# Side-chain changes in a nanobody designed against ZapA

The target was cell division protein ZapA from Bacteroidales: MKDKLNITIRIAELPPFALQIDRKEEEMIRNAEYNVNKLWRTWRQRFTDKSSTEVLGMVAFQFAKLFTVLNRQADETVAVLDRFERQLDSLLLDIDALGSGGSMPPSDADKRP

The starting nanobody, numbered sequentially along its chain like the target, was: DVQLVESGGGLVQPGGSLRLSCAYSGSFSVLFGVDWYRQAPGKERELVAGILVSFFGGADSTNYADSVKGRFTISRDSAKNTVYLQMNSLKPEDTAVYYCNALVIARATVSDYWGQGTQVTVSS

Modelled complex:
């Protein structure tokens, strides 16, 4: 109960809406509200021939494009970290082999099924 | 931290030409666009020309104030992180300090940053 907040979100010229959020999320949610509105206000001045709703649609699409790019980058980072983890596991097995009196074998290149 | 540096201003006769440069640098994840504004003494700062960056390899979008259409051209060299304003057929009323402004995401926030400005004077 103490960790929940009721806040109001105001986007562009839309009717405001209420959210209940975790207190820890407030800064992130306020920053998201600010980012949408900052871009929308800026583009309203640039696209004077477009309605408020059309500009908001452009803003939504812009952030969806950014999300798509960032999500692909995150997937690639996970793949790199998975490869690195496998290399470390192979190195740790080689270290164990050295401790057993053997020489360190070459690292394995691929561990996929 | 984002920094913008304008250059290319100076004194020119009516009908002459100048090319302004805006070099942008610093810690940002996204560039949305770069605009040129100008401010004459005793007047409010006004938008002159702007460029919006295309994310998907299409052409950047440009816009111009009515007072400069056909005379000014904005362009971007992404390899040099620089936006140019080519000003042709300059008139005394183009005399102003010219500022560039960049709209970016820096530290997860949509922000704009300003340069210090460059003086353009059109006088016979």
């Amino acid at each position: 109960m103490k960790d929940k907040l009721n806040i109001t979100i105001r986007i562009a010229e839309l009717p405001p809406f209420a959210l209940q959020i975790d207190r820890k999320e407030e800064e992130m949610i306020r920053n998201a509200e600010y980012n949408v509105n900052k871009l929308w206000r800026t583009w309203r001045q640039r696209f004077t021939d477009k309605s408020s709703t059309e500009v908001l649609g452009m803003v939504a699409f812009q952030f969806a494009k950014l999300f798509t790019v960032l999500n692909r980058q995150a997937d690639e980072t996970v793949a790199v970290l998975d490869r690195f983890e496998r290399q470390l596991d192979s190195l740790l097995l080689d270290i164990d082999a050295l401790g057993s009196g053997g020489s360190m074998p070459p690292s394995d290149a691929d561990k996929r099924p | 931290d984002v920094q913008l540096v304008e250059s290319g201003g100076g004194l020119v006769q009516p009908g002459g030409s100048l090319r302004l440069s805006c070099a942008y640098s610093g810690s940002f994840s996204v560039l949305f666009g770069v605009d040129w504004y100008r401010q004459a003494p005793g007047k409010e700062r006004e938008l002159v020309a702007g460029i919006l960056v295309s994310f998907f390899g299409g052409a950047d979008s440009t816009n111009y104030a009515d007072s400069v259409k056909g005379r000014f051209t904005i362009s971007r060299d992404s390899a040099k992180n620089t936006v140019y304003l080519q000003m042709n057929s300059l008139k005394p009323e183009d005399t102003a300090v010219y500022y560039c402004n960049a709209l970016v995401i820096a530290r997860a926030t949509v922000s704009d940053y300003w340069g210090q400005g460059t003086q353009v004077t059109v006088s016979s």

All structures and effects on binding described here were computed, and none was measured in an experiment.

Trial 1. F55R, in CDR2 of the binder, left predicted binding essentially unchanged. F55 had rested against Q62 and L66 in a helix of the target, and the arginine kept only the contact with L66. Its long aliphatic stem can stand in for part of a ring's nonpolar surface, which may be why the change was tolerated. The starting design remained the current lead.

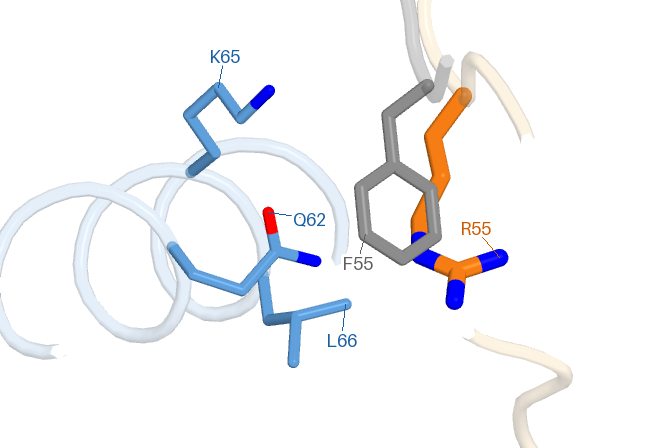
F55R beside target Q62, K65 and L66, with the old side chain in gray, the new one in orange and the target's residues in blue. Throughout, dashed lines are the polar contacts of just the one model drawn; a bond that most other predictions lack is treated as absent in the text.

Trial 2. With F32I in CDR1, the design ranked worse. The binder's F32 had lain across target L39, Q62 and L66, a largely nonpolar patch. The variant could not be placed reliably on the target, so its new contacts were unknown. Isoleucine is also hydrophobic, but it is shorter and branches near the backbone, and it plausibly could not span the patch as a flat ring did. F32 was kept.

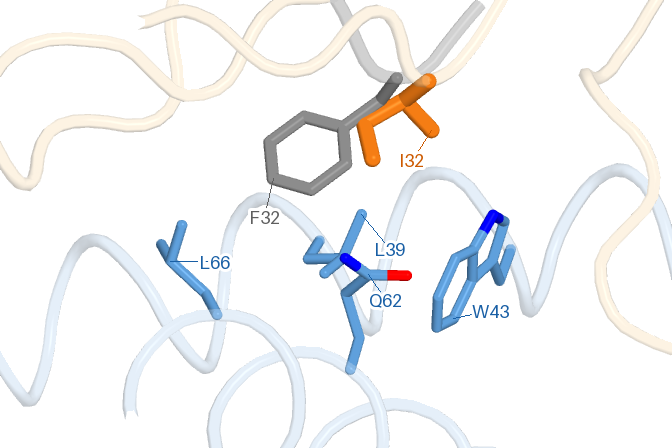
F32I shown with target L39, W43, Q62 and L66.

Trial 3. The pair D35Q + L52M scored below the current lead. In CDR1, the binder's D35 had pressed against target R46 and formed a salt bridge with it, while L52 in CDR2 had touched target W43 and F47. No dependable model of the new complex emerged. Glutamine lacks the charge needed for that salt bridge and methionine is more flexible than leucine, but this trial could not separate their effects. Neither change was carried forward.

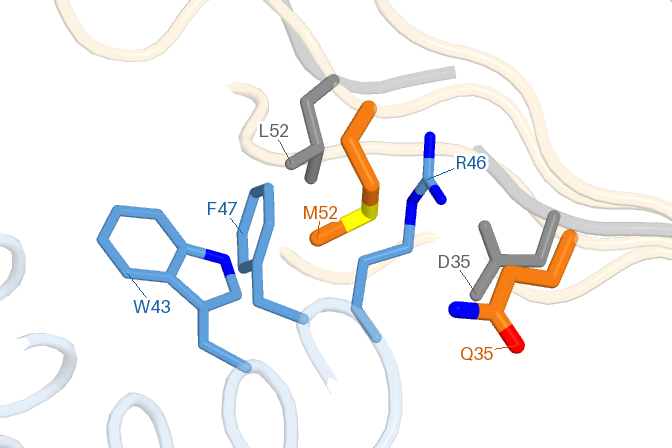
D35Q + L52M near target W43, R46 and F47.

Trial 4. F56Y, in CDR2, made no appreciable difference to the ranking. The binder's F56 had leaned on target K65, whereas the tyrosine made no consistent contact with ZapA. Losing the contact at no evident cost suggested that position 56 contributed little in this arrangement. The starting design stayed in place.

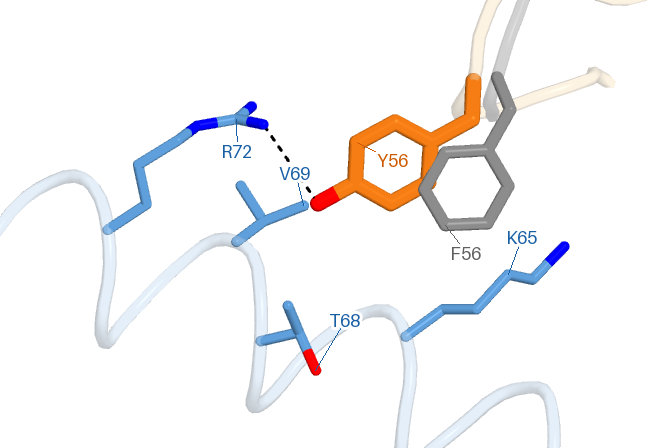
F56Y with target K65, T68, V69 and R72.

Trial 5. V30Y, in CDR1, improved the modelled interface. The binder's valine had touched only target L66. Tyrosine preserved that contact and added a hydrogen bond to target Q62, suiting a spot where a nonpolar side chain lies beside an amide. CDR2 also settled differently: binder F55 left target Q62 and met F47, and binder F56 reached target M58. The gain may therefore have come from both the new bond and the repacking nearby. This variant became the current lead.

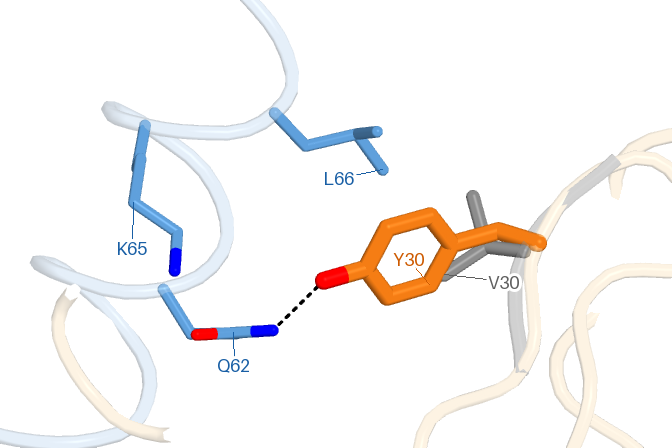
V30Y next to target Q62, K65 and L66.

Trial 6. L52M, this time alone, reduced predicted binding. In the current lead, the binder's L52 sat against target R46 and F47, and methionine retained both while also reaching W43. Elsewhere, binder Y30 and F55 gained packing against target Q62, and F55 against F61. However, F55 lost target F47, binder F56 lost target M58, and a backbone hydrogen bond between binder S54 and target K65 disappeared. The longer side chain may have unsettled CDR2 by more than its extra reach was worth. Leucine was retained.

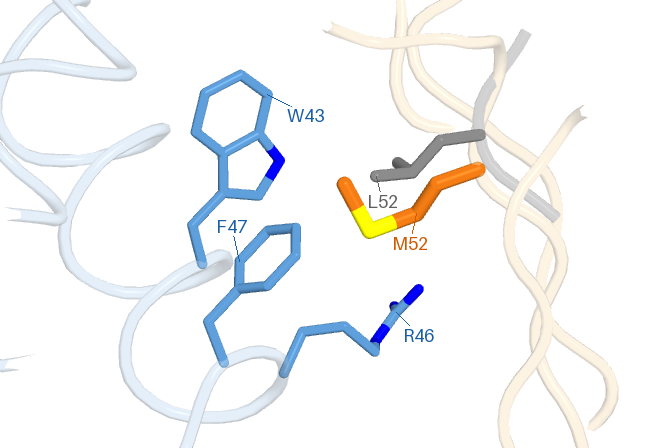
L52M among target W43, R46 and F47.

Trial 7. Y30V + I51Y ranked worse than the current lead. Returning binder position 30 to valine kept the contact with target L66 but gave up the hydrogen bond to Q62. In CDR2, I51 had only grazed target R46, and its replacement found no lasting partner. The backbone hydrogen bond to target K65 passed from binder S54 to F55, which lost its contact with target F47. Undoing the gain of trial 5 could account for the decline, leaving the effect of I51Y itself uncertain. Both changes were dropped.

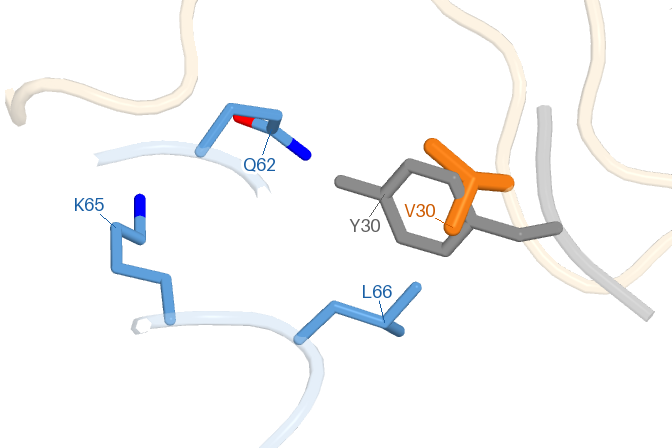
The Y30V change from this pair, with target Q62, K65 and L66.

Trial 8. The modelled interface deteriorated with Y30R + F56I. Arginine at binder position 30 merely brushed target L66 and L70 and made no hydrogen bond to Q62. Isoleucine at position 56 held on to target F61 but not M58, and binder F55 came away from target W43 and F47. New contacts of binder L52, S61 and L103, with target W43, F47 and L39 respectively, evidently did not compensate. Both altered positions had lost interactions, so neither could be blamed alone, and the current lead was unchanged.

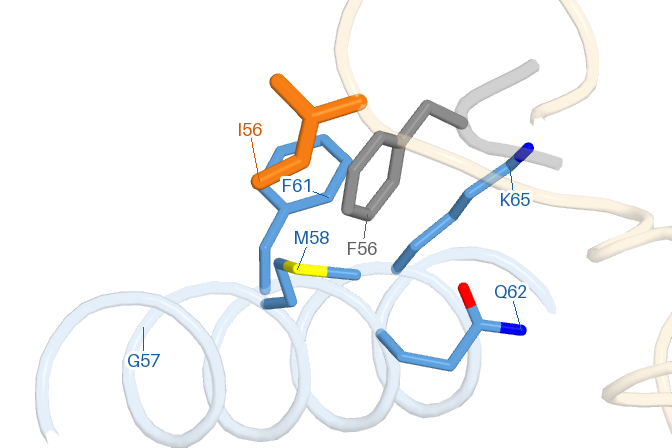
The F56I change from this pair, with target G57, M58, F61, Q62 and K65.

Trial 9. L103I, in CDR3, scored below the current lead. The binder's leucine had rested on target T42, and isoleucine touched both T42 and L39, so the contacts did not explain the result. One possibility was that branching close to the backbone fitted less comfortably at the base of the loop. L103 was kept.

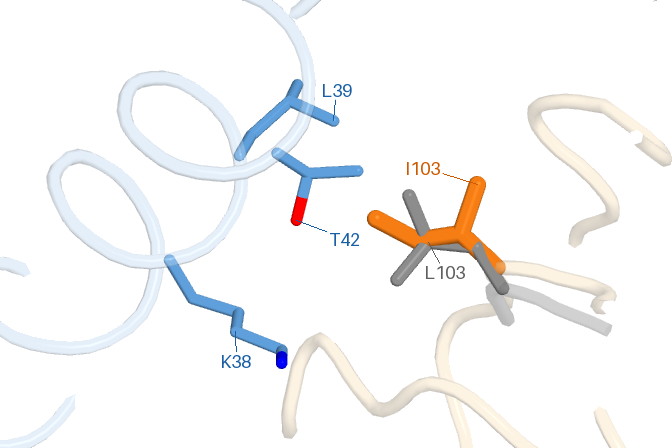
L103I facing target K38, L39 and T42.

Trial 10. Predicted binding fell sharply with F56Y + V110N. The binder's F56 had contacted target M58 and F61. V110, in CDR3, had nestled against target N35 and K38 while making a backbone hydrogen bond to N35. The variant yielded no trustworthy bound arrangement. Asparagine can make the same backbone bond in principle, but it replaces a compact nonpolar group with a polar one. Although F56Y had been harmless in trial 4, position 56 had since moved to different neighbours, so either change could have contributed. Neither was adopted.

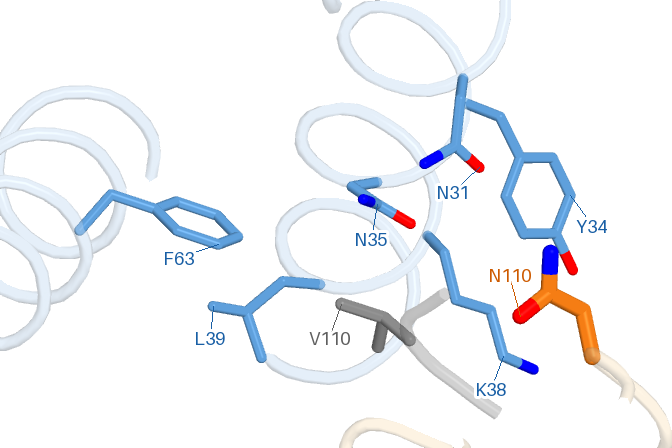
V110N, with the variant laid onto the earlier design's pose, near target N31, Y34, N35, K38, L39 and F63.

Trial 11. D112E, in CDR3, ranked about level with the current lead. The binder's aspartate had formed a salt bridge with target K38, and the longer glutamate kept it while also lying against the lysine. Meanwhile, the salt bridge from binder D35 to target R46 was lost. Either acid appeared able to serve K38, and with no net gain, D112 stayed.

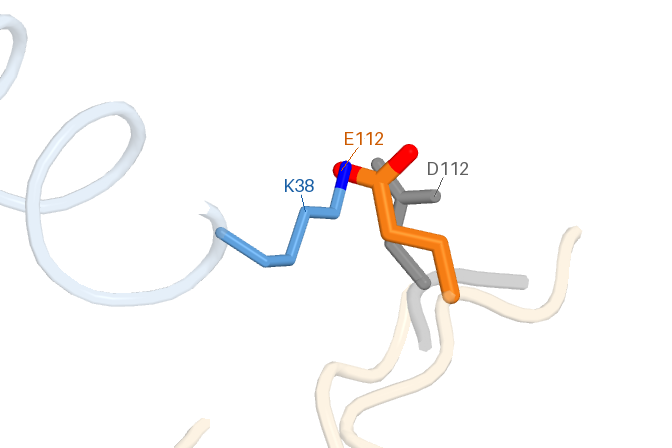
D112E opposite target K38.

Trial 12. L52H ranked worse. Histidine stayed against target R46 and added a hydrogen bond to it, but lost the contact that the binder's leucine had made with target F47. Binder S54 also lost its backbone bond to target K65, and binder F56 parted from target F61. Together with trial 6, this suggested that leucine's shape helped seat CDR2, since both replacements gained an interaction locally while the loop lost others. The current lead kept L52.

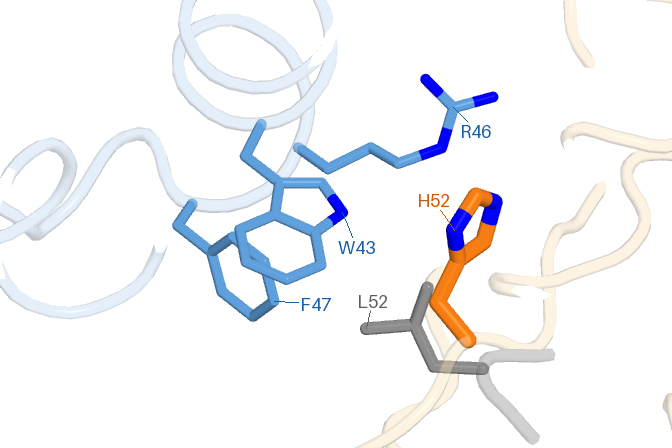
L52H with target W43, R46 and F47.

Trial 13. Y30I reduced predicted binding. Isoleucine maintained the binder's contact with target L66 but had no polar group to offer Q62. Binder F55 left target W43 and F47 for Q62, binder F56 met target K65, and binder D35 rested against target R46, much as in the starting design. The backbone bond from binder S54 to target K65 was also lost. Hydrophobicity at position 30 was apparently not enough to hold the arrangement seen with tyrosine, and the change was discarded.

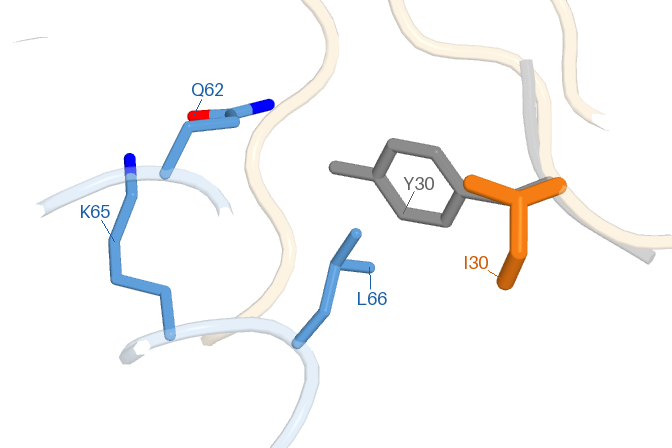
Y30I alongside target Q62, K65 and L66.

Trial 14. With Y30S, the design scored far below the current lead. The binder's serine made only glancing contact with target Q62 and L66. It has a hydroxyl, as tyrosine does, but was probably too short to deliver it to Q62 or to cover L66. Isoleucine had at least covered L66, which could explain its smaller penalty. Y30 was retained.

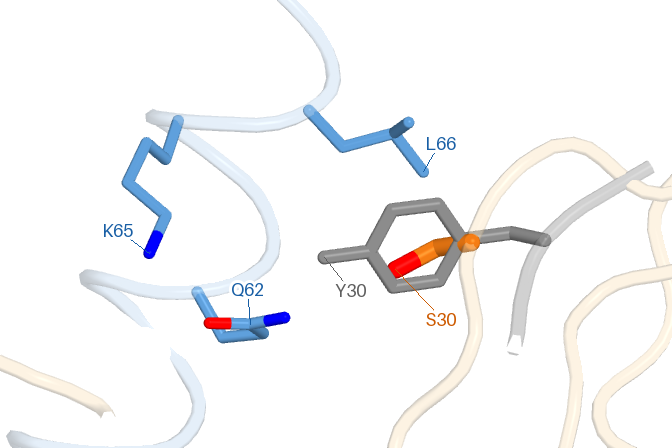
Y30S in relation to target Q62, K65 and L66.

Trial 15. The modelled interface deteriorated with T109S, in CDR3. The binder's threonine had hydrogen-bonded to target N31 and lain against target Y34. Serine preserved the bond but lost the contact with the ring. Because the two residues differ only by a methyl group, that small piece of nonpolar surface was the likely reason for the difference. T109 remained.

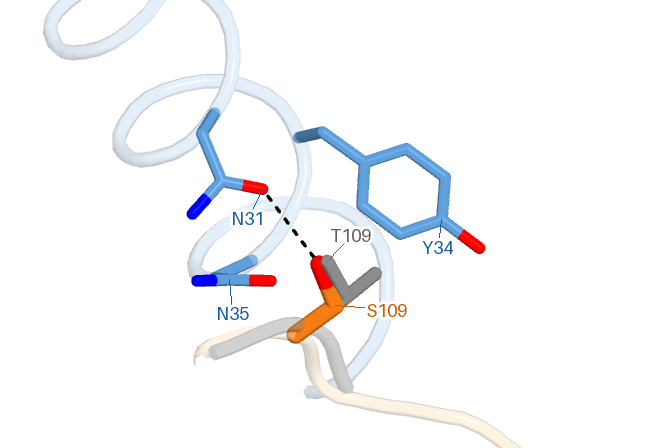
T109S by target N31, Y34 and N35.

Trial 16. F56L + A108G improved predicted binding. Leucine at binder position 56 kept target M58 and F61 and also reached W43 and Q62, perhaps because its branched tip fitted between them better than a rigid ring. In CDR3, glycine made the same backbone hydrogen bonds to target N31 and N35 as alanine had. Binder S61, in the framework, gained a hydrogen bond to target R46, while binder D35 lost its salt bridge to R46 and binder S54 its backbone bond to target K65. The visible gain in packing was at position 56, but glycine might have eased the CDR3 backbone, and neither change was tested alone. Both were carried forward.

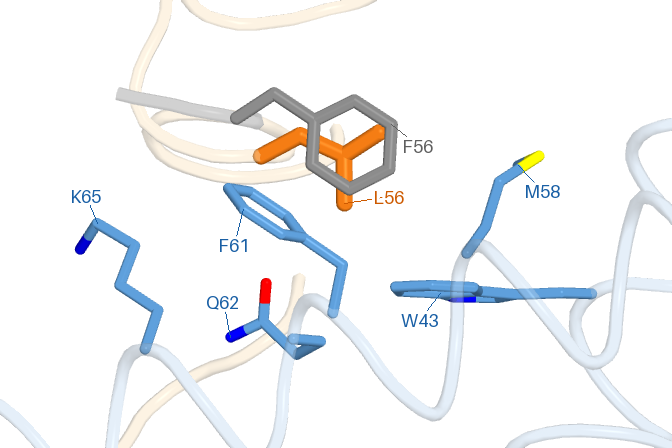
The F56L change from this pair, with target W43, M58, F61, Q62 and K65.

The best design overall carried V30Y + F56L + A108G. It ranked far better than the starting nanobody, although its predicted interface was only moderately confident.

Its sequence was: DVQLVESGGGLVQPGGSLRLSCAYSGSFSYLFGVDWYRQAPGKERELVAGILVSFLGGADSTNYADSVKGRFTISRDSAKNTVYLQMNSLKPEDTAVYYCNALVIARGTVSDYWGQGTQVTVSS

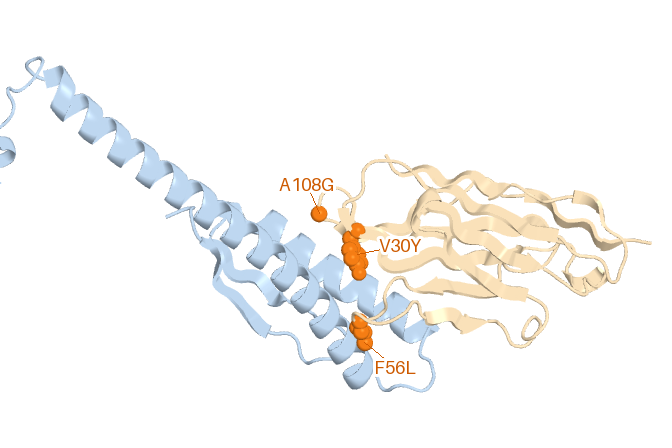
The whole final complex, with the target in pale blue, the binder in pale orange and the side chains that differ from the start as orange spheres.

On this mostly helical face of ZapA, the predictions favored aromatic side chains in CDR1. Binder position 30 did best with tyrosine, which could both cover target L66 and hydrogen-bond to Q62, and position 32 with phenylalanine over target L39 and Q62. In CDR2 they favored nonpolar side chains: L52 against target R46 and F47, with F55 and L56 together covering target W43, F47, M58, F61 and Q62. The support for L56 came only in combination with G108. In the final model, the binder's framework residues S61 and N63 supplied hydrogen bonds to target R46.

In CDR3, the predictions favored L103 against target T42, a threonine at 109 serving both target N31 and Y34, and an acid of either length at 112 opposite target K38. The backbone at binder positions 108 and 110 bonded to the target's N31 and N35, and the nonpolar V110 appeared worth preserving. The models argued against small or purely aliphatic residues at 30, isoleucine at 32 or 103, methionine or histidine at 52, and serine at 109. An added contact was no guarantee of better predicted binding, particularly when neighbouring residues lost theirs.